Interviewer: A lone tryptophan stands out among the helices and charged loops of this site. The target is a DUF2489 domain-containing protein from Burkholderiales, and the binder is an antibody Fv.

Target: MNEREMTERRRLVELAHAMLDGKLSFLEGAVQVHAIKNRLIGIAERDPDFDAFLTIMSETDHLPLEAQRLLWAPEALARLEPEFKRTEEWAKSFAPQACRKLIARFDTVGGESDDA

Starting design: VH: EVQLQESGPSLVKPSQTLSLTCSVTGDSVASGYWSWIRKFPGNKLEYMGYIDPEGDTDYHPSLKSRISITRDTSKNQYYLQLNSVTTEDTATYYCARGGLGYWGQGTSVTVSS VL: DIVLTQSPATLSVTPGDSVSLSCRASQSVAKPLHWYQQKSHESPRLLIKYANILQSGIPSRFSGSGSGTDFTLSINSVETEDFGMYFCQQLLRLPRTFGGGTKLEIK

This is the structural model for those sequences.
Amino acid sequence: MNEREMTERRRLVELAHAMLDGKLSFLEGAVQVHAIKNRLIGIAERDPDFDAFLTIMSETDHLPLEAQRLLWAPEALARLEPEFKRTEEWAKSFAPQACRKLIARFDTVGGESDDA
Amino acid sequence: EVQLQESGPSLVKPSQTLSLTCSVTGDSVASGYWSWIRKFPGNKLEYMGYIDPEGDTDYHPSLKSRISITRDTSKNQYYLQLNSVTTEDTATYYCARGGLGYWGQGTSVTVSS
Amino acid sequence: DIVLTQSPATLSVTPGDSVSLSCRASQSVAKPLHWYQQKSHESPRLLIKYANILQSGIPSRFSGSGSGTDFTLSINSVETEDFGMYFCQQLLRLPRTFGGGTKLEIK
């Protein structure tokens, strides 16, 4: 496994922790998890540990996130805020377990830290 | 505001390829998730697959060897190809946008010799 | 594949009755579950997202409940316009799958 692959796996674990800690929304985190999945080597086209994040992305593709929000008028974003909140609560009903599965699968730092 | 319309042949012979077009207005096929669903006689629905914003696809496993979903962003259309059809592929075919509840009107396809 | 079993297959009622339609998943789908209505010669119509979120333009007599494996669509005081097919769909696992449907018909 090359250093780039290890860096992507570490970033994935960091994103999962950030979502669990409430520092990153599940809607924003799903986009970033999906981007990392697409850069990882050997991840199956169908991978049950990533399915939940794909579900979040596909159900929220009409909501502006991150840089896209800068392209929207503040009053338009305010009108969408109730939907953002409802969707985040929906994602919270299943995404935490998916985050823990990603951590369990990809957290090599715990094992490698013991070697140091 | 998003509208989808299916078009293509209503009759296809066994072993041929079924080709359908979904024409989209009110949104861009380059963004979002664009799906094909079919309804068999007897009211059974099957989610066939989708194309995502990056142009990547996911297909139902039973169809994976013979299905293709593609798009043409300049025409704002996306397409279904289903190879080697049999009479069991007789269905009403729908295109749909994921997550927003927008469906085309459906197009009836009969596979018969 | 996650199998969604809808029951009953057919439900015959008189307008004004209140009914519940069941959708049961072969394994947990948490809350990524939608409900659709399809009348004769029409496309499916999204009624409820995420197990319990009523969509804009859908009458308040419709409601959804459940999480995990057991989900219910309830219709309070059925109206004549409500007759037709009802489908559930899970979106947690690929492939996304539909239930076999419940036909709501006039008694």
């Amino acid at each position: 496994m090359n250093e780039r692959e290890m860096t992507e796996r570490r970033r994935l674990v960091e994103l999962a922790h950030a979502m669990l800690d409430g520092k990153l929304s599940f809607l924003e985190g799903a986009v970033q998890v999906h981007a990392i999945k697409n850069r990882l080597i050997g991840i199956a086209e169908r991978d049950p540990d990533f399915d939940a994040f794909l579900t979040i992305m596909s159900e929220t593709d009409h909501l502006p996130l991150e840089a896209q929000r800068l392209l929207w008028a503040p009053e338009a974003l305010a009108r969408l805020e109730p939907e953002f909140k409802r969707t985040e609560e929906w994602a919270k009903s299943f995404a935490p377990q998916a985050c823990r599965k990603l951590i369990a699968r990809f957290d090599t730092v715990g094992g490698e830290s013991d070697d140091a | 505001e998003v509208q989808l319309q299916e078009s293509g042949p209503s009759l296809v012979k066994p072993s041929q390829t079924l080709s359908l077009t979904c024409s989209v207005t009110g949104d861009s096929v380059a963004s979002g998730y664009w799906s094909w669903i079919r309804k068999f006689p007897g009211n059974k629905l099957e989610y066939m697959g989708y194309i995502d914003p990056e142009g990547d696809t996911d297909y139902h496993p039973s169809l994976k060897s013979r299905i293709s979903i593609t798009r043409d962003t300049s025409k704002n259309q996306y397409y279904l190809q289903l190879n080697s059809v049999t009479t069991e592929d007789t269905a009403t075919y729908y295109c749909a946008r994921g997550g927003l509840g927008y469906w085309g009107q459906g197009t009836s396809v009969t596979v018969s010799s | 594949d996650i199998v969604l079993t809808q029951s009953p297959a057919t439900l015959s009622v008189t307008p004004g009755d209140s009914v519940s339609l069941s959708c049961r998943a072969s394994q947990s789908v948490a809350k990524p579950l939608h409900w659709y209505q399809q009348k004769s010669h029409e496309s499916p119509r999204l009624l409820i997202k995420y197990a319990n979120i009523l969509q804009s333009g859908i009458p308040s007599r419709f409601s959804g409940s459940g999480s995990g494996t057991d989900f219910t669509l309830s219709i309070n005081s059925v109206e004549t316009e409500d007759f037709g097919m009802y489908f559930c769909q899970q979106l947690l696992r690929l492939p996304r799958t539909f239930g076999g449907g419940t036909k709501l018909e006039i008694k």

How should we read the results?

Designer: Every structure and outcome here is a model's prediction, untested by experiment. That tryptophan is the target's W90. Binder residues carry HC or LC, for heavy or light chain, and all others are the target's. Numbering runs sequentially along each chain. Each trial is compared with the template, the best design so far.

Interviewer: Up, down or flat: binding after LC L94F?

Designer: Down, as predicted. In CDR-L3, LC L94 rests against R46 and D51 and makes backbone hydrogen bonds to both. With phenylalanine the complex has no reliable pose, so contacts cannot explain the drop.

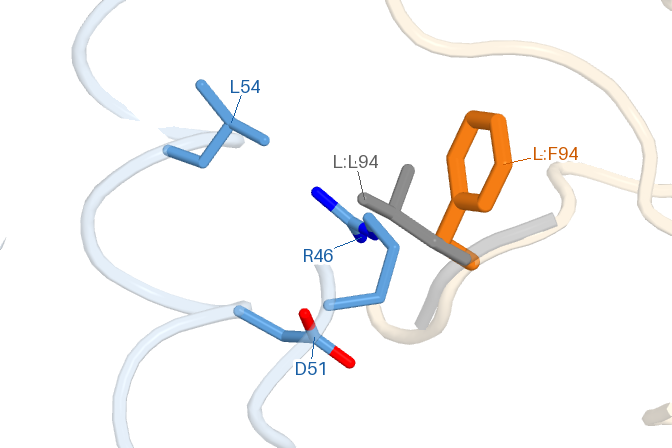
LC L94F near target R46, D51 and L54, with the old side chain gray, the new one orange and target residues blue. Each close-up shows one of several predicted models, with close polar atoms joined by dashes; the text follows the consensus of the predictions, so the two can differ.

Interviewer: Does HC Y33F tend to improve or spoil binding?

Designer: It improves predicted binding greatly and gives a new template. Both rings at this CDR-H1 position lie against L54, M57, S58 and D61, with a backbone hydrogen bond to D61. Shedding the hydroxyl may suit the greasy surface of L54 and M57. Elsewhere, HC D52 gains a hydrogen bond to the target's H34, and HC R97 gains one to the D61 backbone.

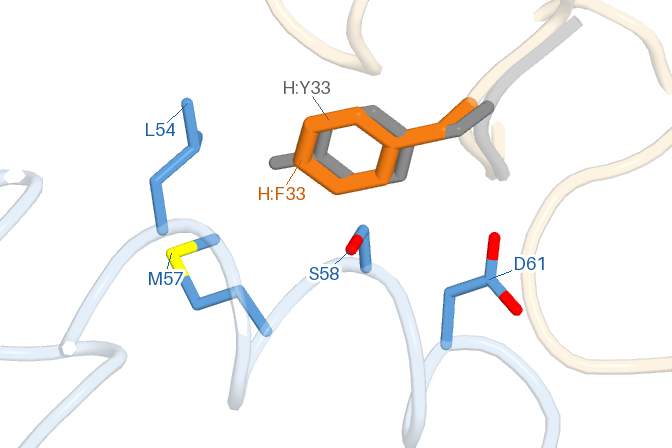
HC Y33F beside target L54, M57, S58 and D61.

Interviewer: How would LC R93L with LC L94Y change the interaction?

Designer: It would weaken it sharply, the model says. In the template, LC R93 hydrogen-bonds to the P48 backbone despite the nearby positive K101, while LC L94 touches D51 and L54. The variant has no dependable pose, and neither mutation can be blamed alone.

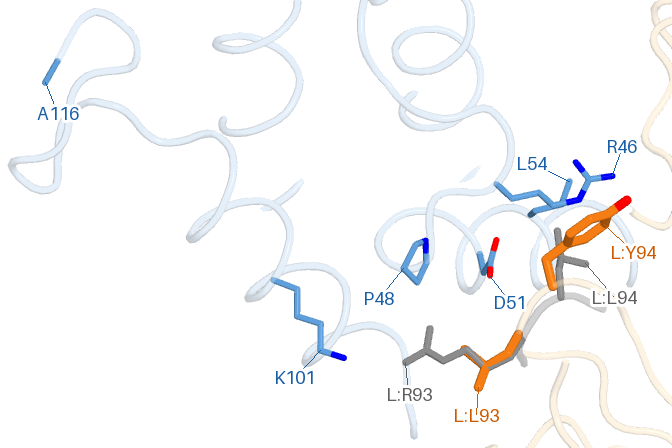
LC R93L and LC L94Y with target R46, P48, D51, L54 and K101.

Interviewer: Does HC Y59G with LC P95L outperform the template?

Designer: No, it is predicted to underperform. HC Y59 in CDR-H2 only grazes R46, and glycine makes no lasting contact. LC P95 sits against R46, which leucine hardly reaches. Framework HC P61 loses R46 too, so the pair probably loosens the hold on that arginine, and a new salt bridge from LC R93 to D51 does not compensate.

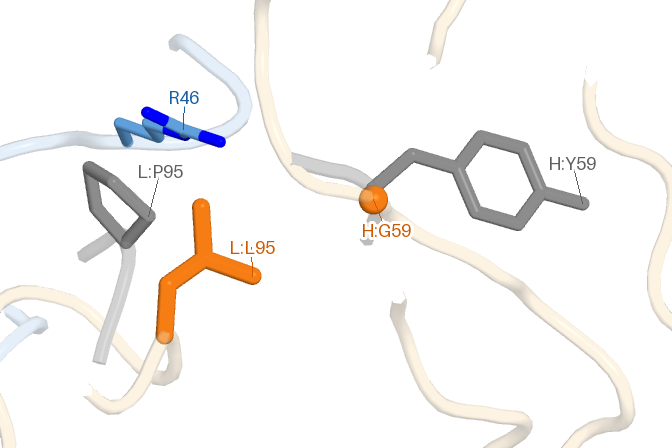
HC Y59G and LC P95L near target R46, with the old binder laid onto the new pose.

Interviewer: Which way does binding go after LC L91F?

Designer: Far down, by prediction. LC L91 in CDR-L3 nestles against T55 and E59, and its backbone hydrogen-bonds to T55. A rigid ring may not fit against this helix, though the variant's pose is too uncertain to tell.

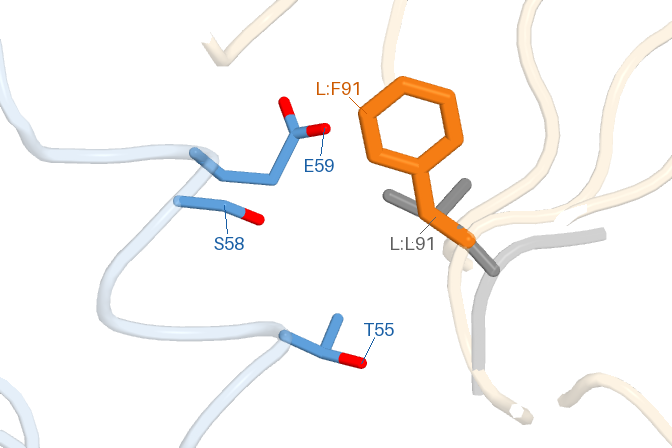
LC L91F beside target T55, S58 and E59.

Interviewer: Do LC V29I and LC L94R together help or hurt?

Designer: They seem to do neither in the model, so the template stays. LC position 29 in CDR-L1 makes no steady contact either way. LC R94 keeps leucine's backbone bonds and adds a salt bridge to D51, but brings positive charge near K37 and R46. Attraction and repulsion may cancel.

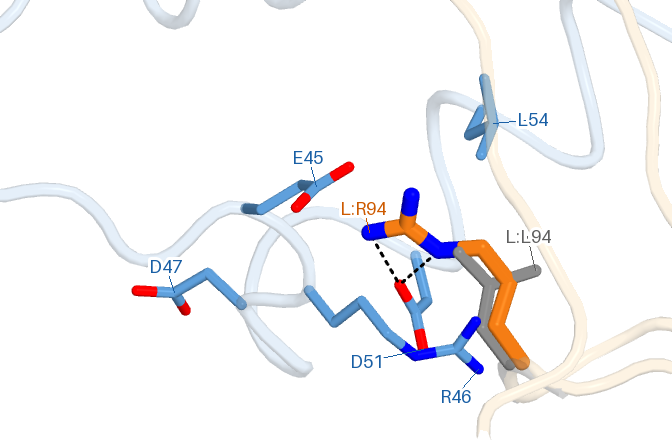
LC L94R among target E45, R46, D47, D51 and L54.

Interviewer: What would LC L91Q do to the interaction?

Designer: It would weaken it severely, as computed, and no trustworthy pose emerges. With both an aromatic and a polar replacement faring badly, I infer that the spot by T55 and E59 needs leucine's shape as well as its greasiness.

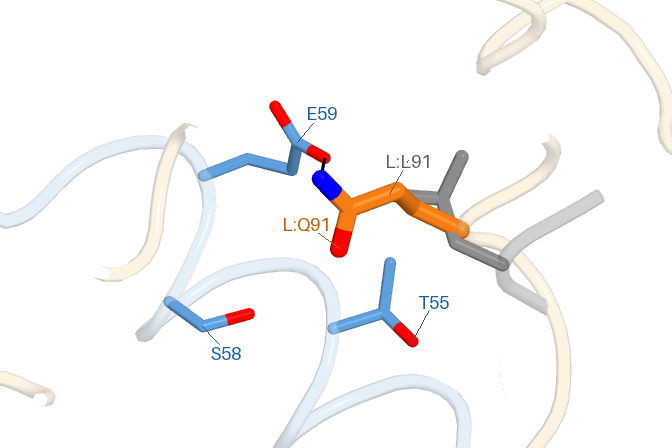
LC L91Q beside target T55, S58 and E59.

Interviewer: Does HC G98S with LC I53Q beat the template?

Designer: Yes, it is predicted to, and both mutations carry forward. In CDR-H3, HC G98 brushes S58 and D61, whereas serine brushes S58 and E59. In CDR-L2, glutamine lies against R86 as isoleucine does. Polar side chains plausibly suit these charged neighbors, but the contacts explain little and neither mutation earns sole credit. HC F33 and HC R97 even lose their backbone-mediated bonds with D61.

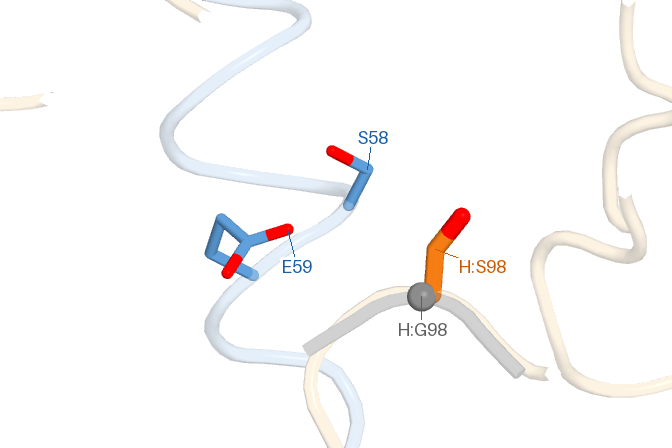
HC G98S near target S58 and E59.

Interviewer: Up, down or flat after HC R97N?

Designer: Steeply down, in the prediction. HC R97 in CDR-H3 forms a salt bridge with D61. Asparagine, shorter and neutral, makes no stable contact. HC F33 regains its bond to D61 without rescuing the design, which suggests the charge pair matters.

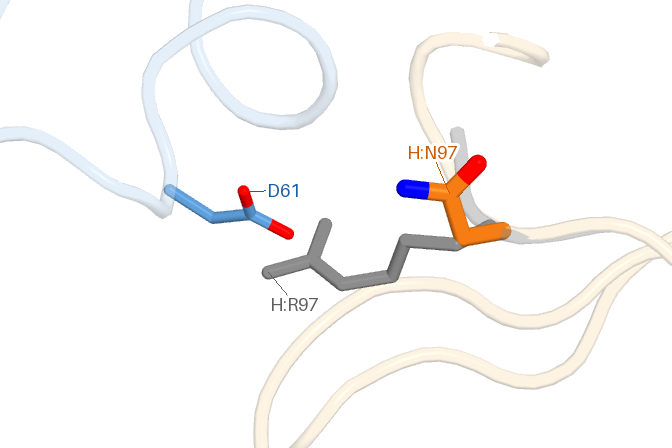
HC R97N near target D61.

Interviewer: Does HC G99Y with LC L94F improve or spoil binding?

Designer: It tends to spoil predicted binding. HC G99 in CDR-H3 has a backbone hydrogen bond to E59. Tyrosine gives that up and leans on H62, which HC L100 no longer touches. LC F94 loses leucine's contact with L54 and its backbone bond to R46. Either mutation could be responsible.

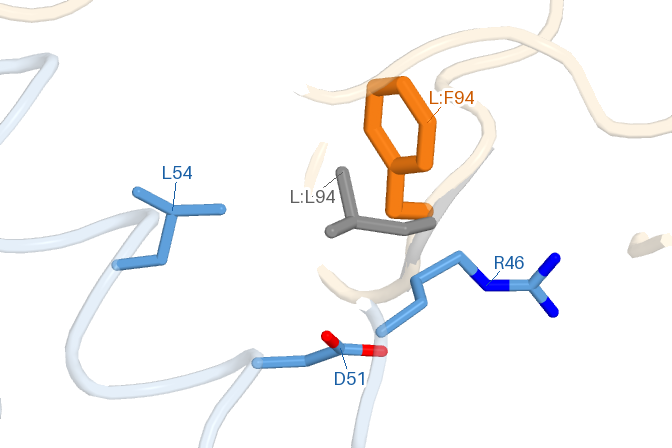
LC L94F near target R46, D51 and L54.

Interviewer: How would HC T57N change the interaction?

Designer: It likely wouldn't, according to the model. HC T57 in CDR-H2 only skims E45, and asparagine has no consistent contact, so there seems little to lose at this edge.

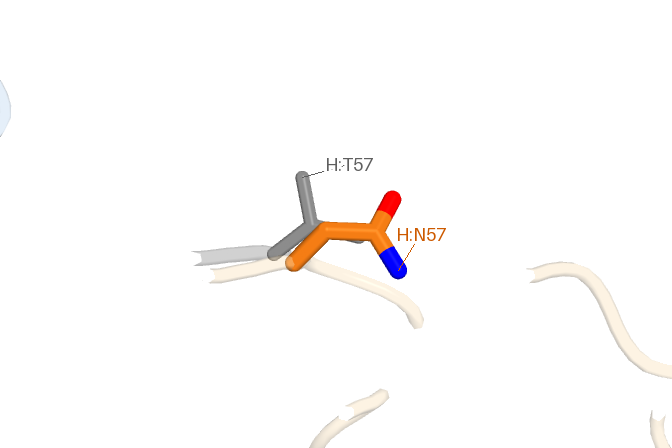
HC T57N, with no target residue close enough to draw.

Interviewer: Does HC R97Y with LC L92Y outperform the template?

Designer: No, it is predicted to fall far short. The template has the HC R97 salt bridge to D61, and LC L92 in CDR-L3 against A52 and F94. The variant has no credible pose. Losing the arginine could be enough, as HC R97N suggests, so LC L92Y cannot be judged separately.

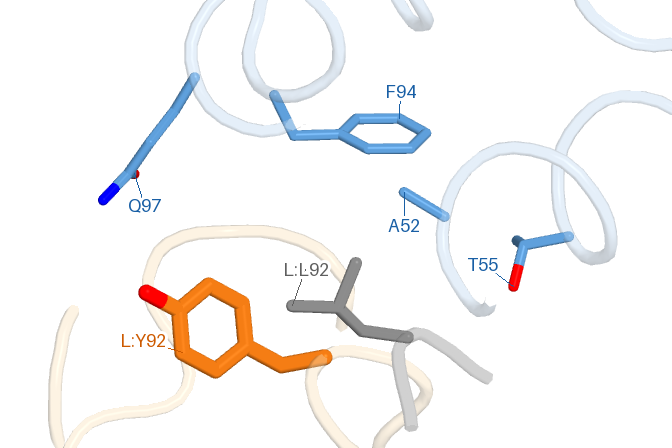
LC L92Y near target A52, T55, F94 and Q97, with the variant laid onto the earlier design's pose.

Interviewer: Where does binding go after HC S31A?

Designer: It stays flat in the model. HC S31 in CDR-H1 scarcely meets D61, and alanine makes no regular contact. The hydroxyl appears dispensable.

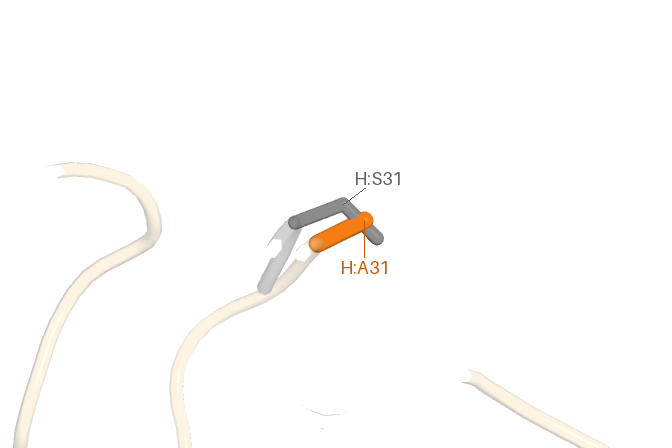
HC S31A, with no target residue close enough to draw.

Interviewer: Does HC G99S help or harm binding?

Designer: It helps predicted binding and joins the template. Glycine's backbone bond to E59 gives way to a serine that sits against E59 and hydrogen-bonds to D61. HC F33 also recovers its contact and backbone bond with D61. A small hydrogen-bond donor seems well suited to the space between these acids.

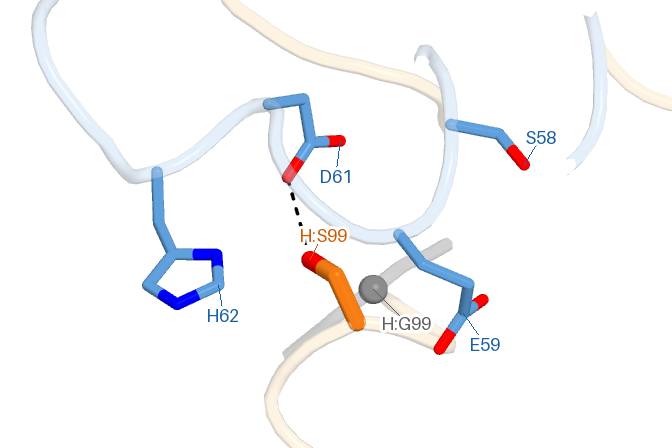
HC G99S among target S58, E59, D61 and H62.

Interviewer: How would LC L94F change the interaction on this template?

Designer: It likely wouldn't shift predicted binding. Leucine touches R46, D51 and L54. Phenylalanine keeps only R46 of that packing, but makes backbone bonds to both R46 and D51, while HC Y59 and HC P61 lose hold of R46. Since it does worse on the starting design, its cost seems to depend on context. Leucine stays.

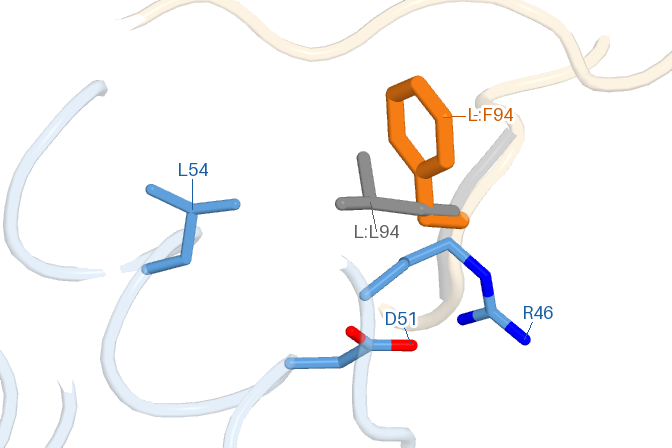
LC L94F beside target R46, D51 and L54.

Interviewer: Does HC L100Y outperform the template?

Designer: No, they are predicted to perform alike, so the template is unchanged. Either side chain at this CDR-H3 position rests on H62, and with tyrosine HC S99 touches it too. The larger ring appears tolerated without adding anything.

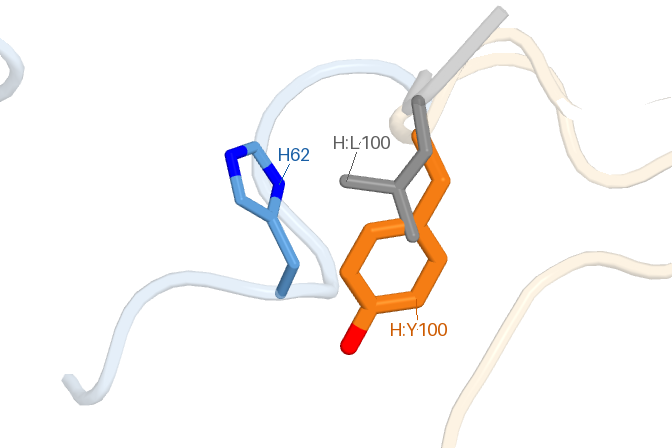
HC L100Y beside target H62.

Interviewer: Which design comes out best overall?

Designer: The one carrying HC Y33F, HC G98S, HC G99S and LC I53Q. It is predicted to bind far better than the start, with a confidently modelled interface in which HC S98 also hydrogen-bonds to E59.

Final design: VH: EVQLQESGPSLVKPSQTLSLTCSVTGDSVASGFWSWIRKFPGNKLEYMGYIDPEGDTDYHPSLKSRISITRDTSKNQYYLQLNSVTTEDTATYYCARSSLGYWGQGTSVTVSS VL: DIVLTQSPATLSVTPGDSVSLSCRASQSVAKPLHWYQQKSHESPRLLIKYANQLQSGIPSRFSGSGSGTDFTLSINSVETEDFGMYFCQQLLRLPRTFGGGTKLEIK

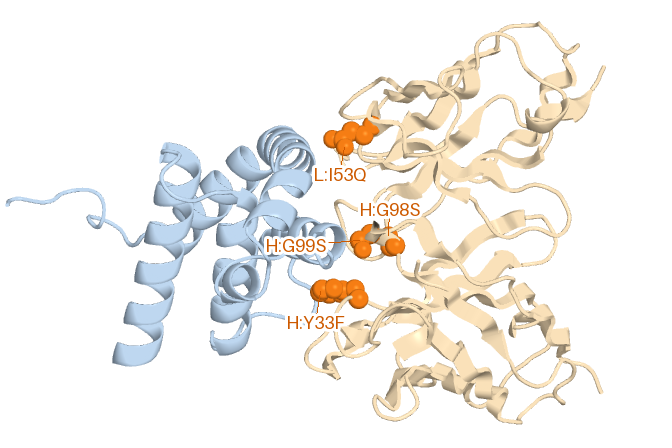
The whole final complex, with the target pale blue, the binder pale orange and side chains that differ from the start as orange spheres.

Interviewer: So what does this target want from a binder?

Designer: The predictions favor phenylalanine at HC 33 against L54 and M57, and leucine at LC 91 against T55. The acidic patch of E59 and D61 favors arginine at HC 97 and a small donor, serine, at HC 99. Serine at HC 98 and glutamine at LC 53 are supported only as a pair.

R46 is held by HC D58, HC Y59, HC P61, LC L94 and LC P95, while LC P32, LC Y50 and LC L92 cover the aromatic patch of W90 and F94. These look worth preserving, though most are not tested singly. HC 31, HC 57 and HC 100 tolerate the substitutions tried.

The predictions argue against removing HC R97, putting phenylalanine or glutamine at LC 91, and replacing HC Y59 and LC P95 together. No design with an aromatic ring at LC 94 improves on its template.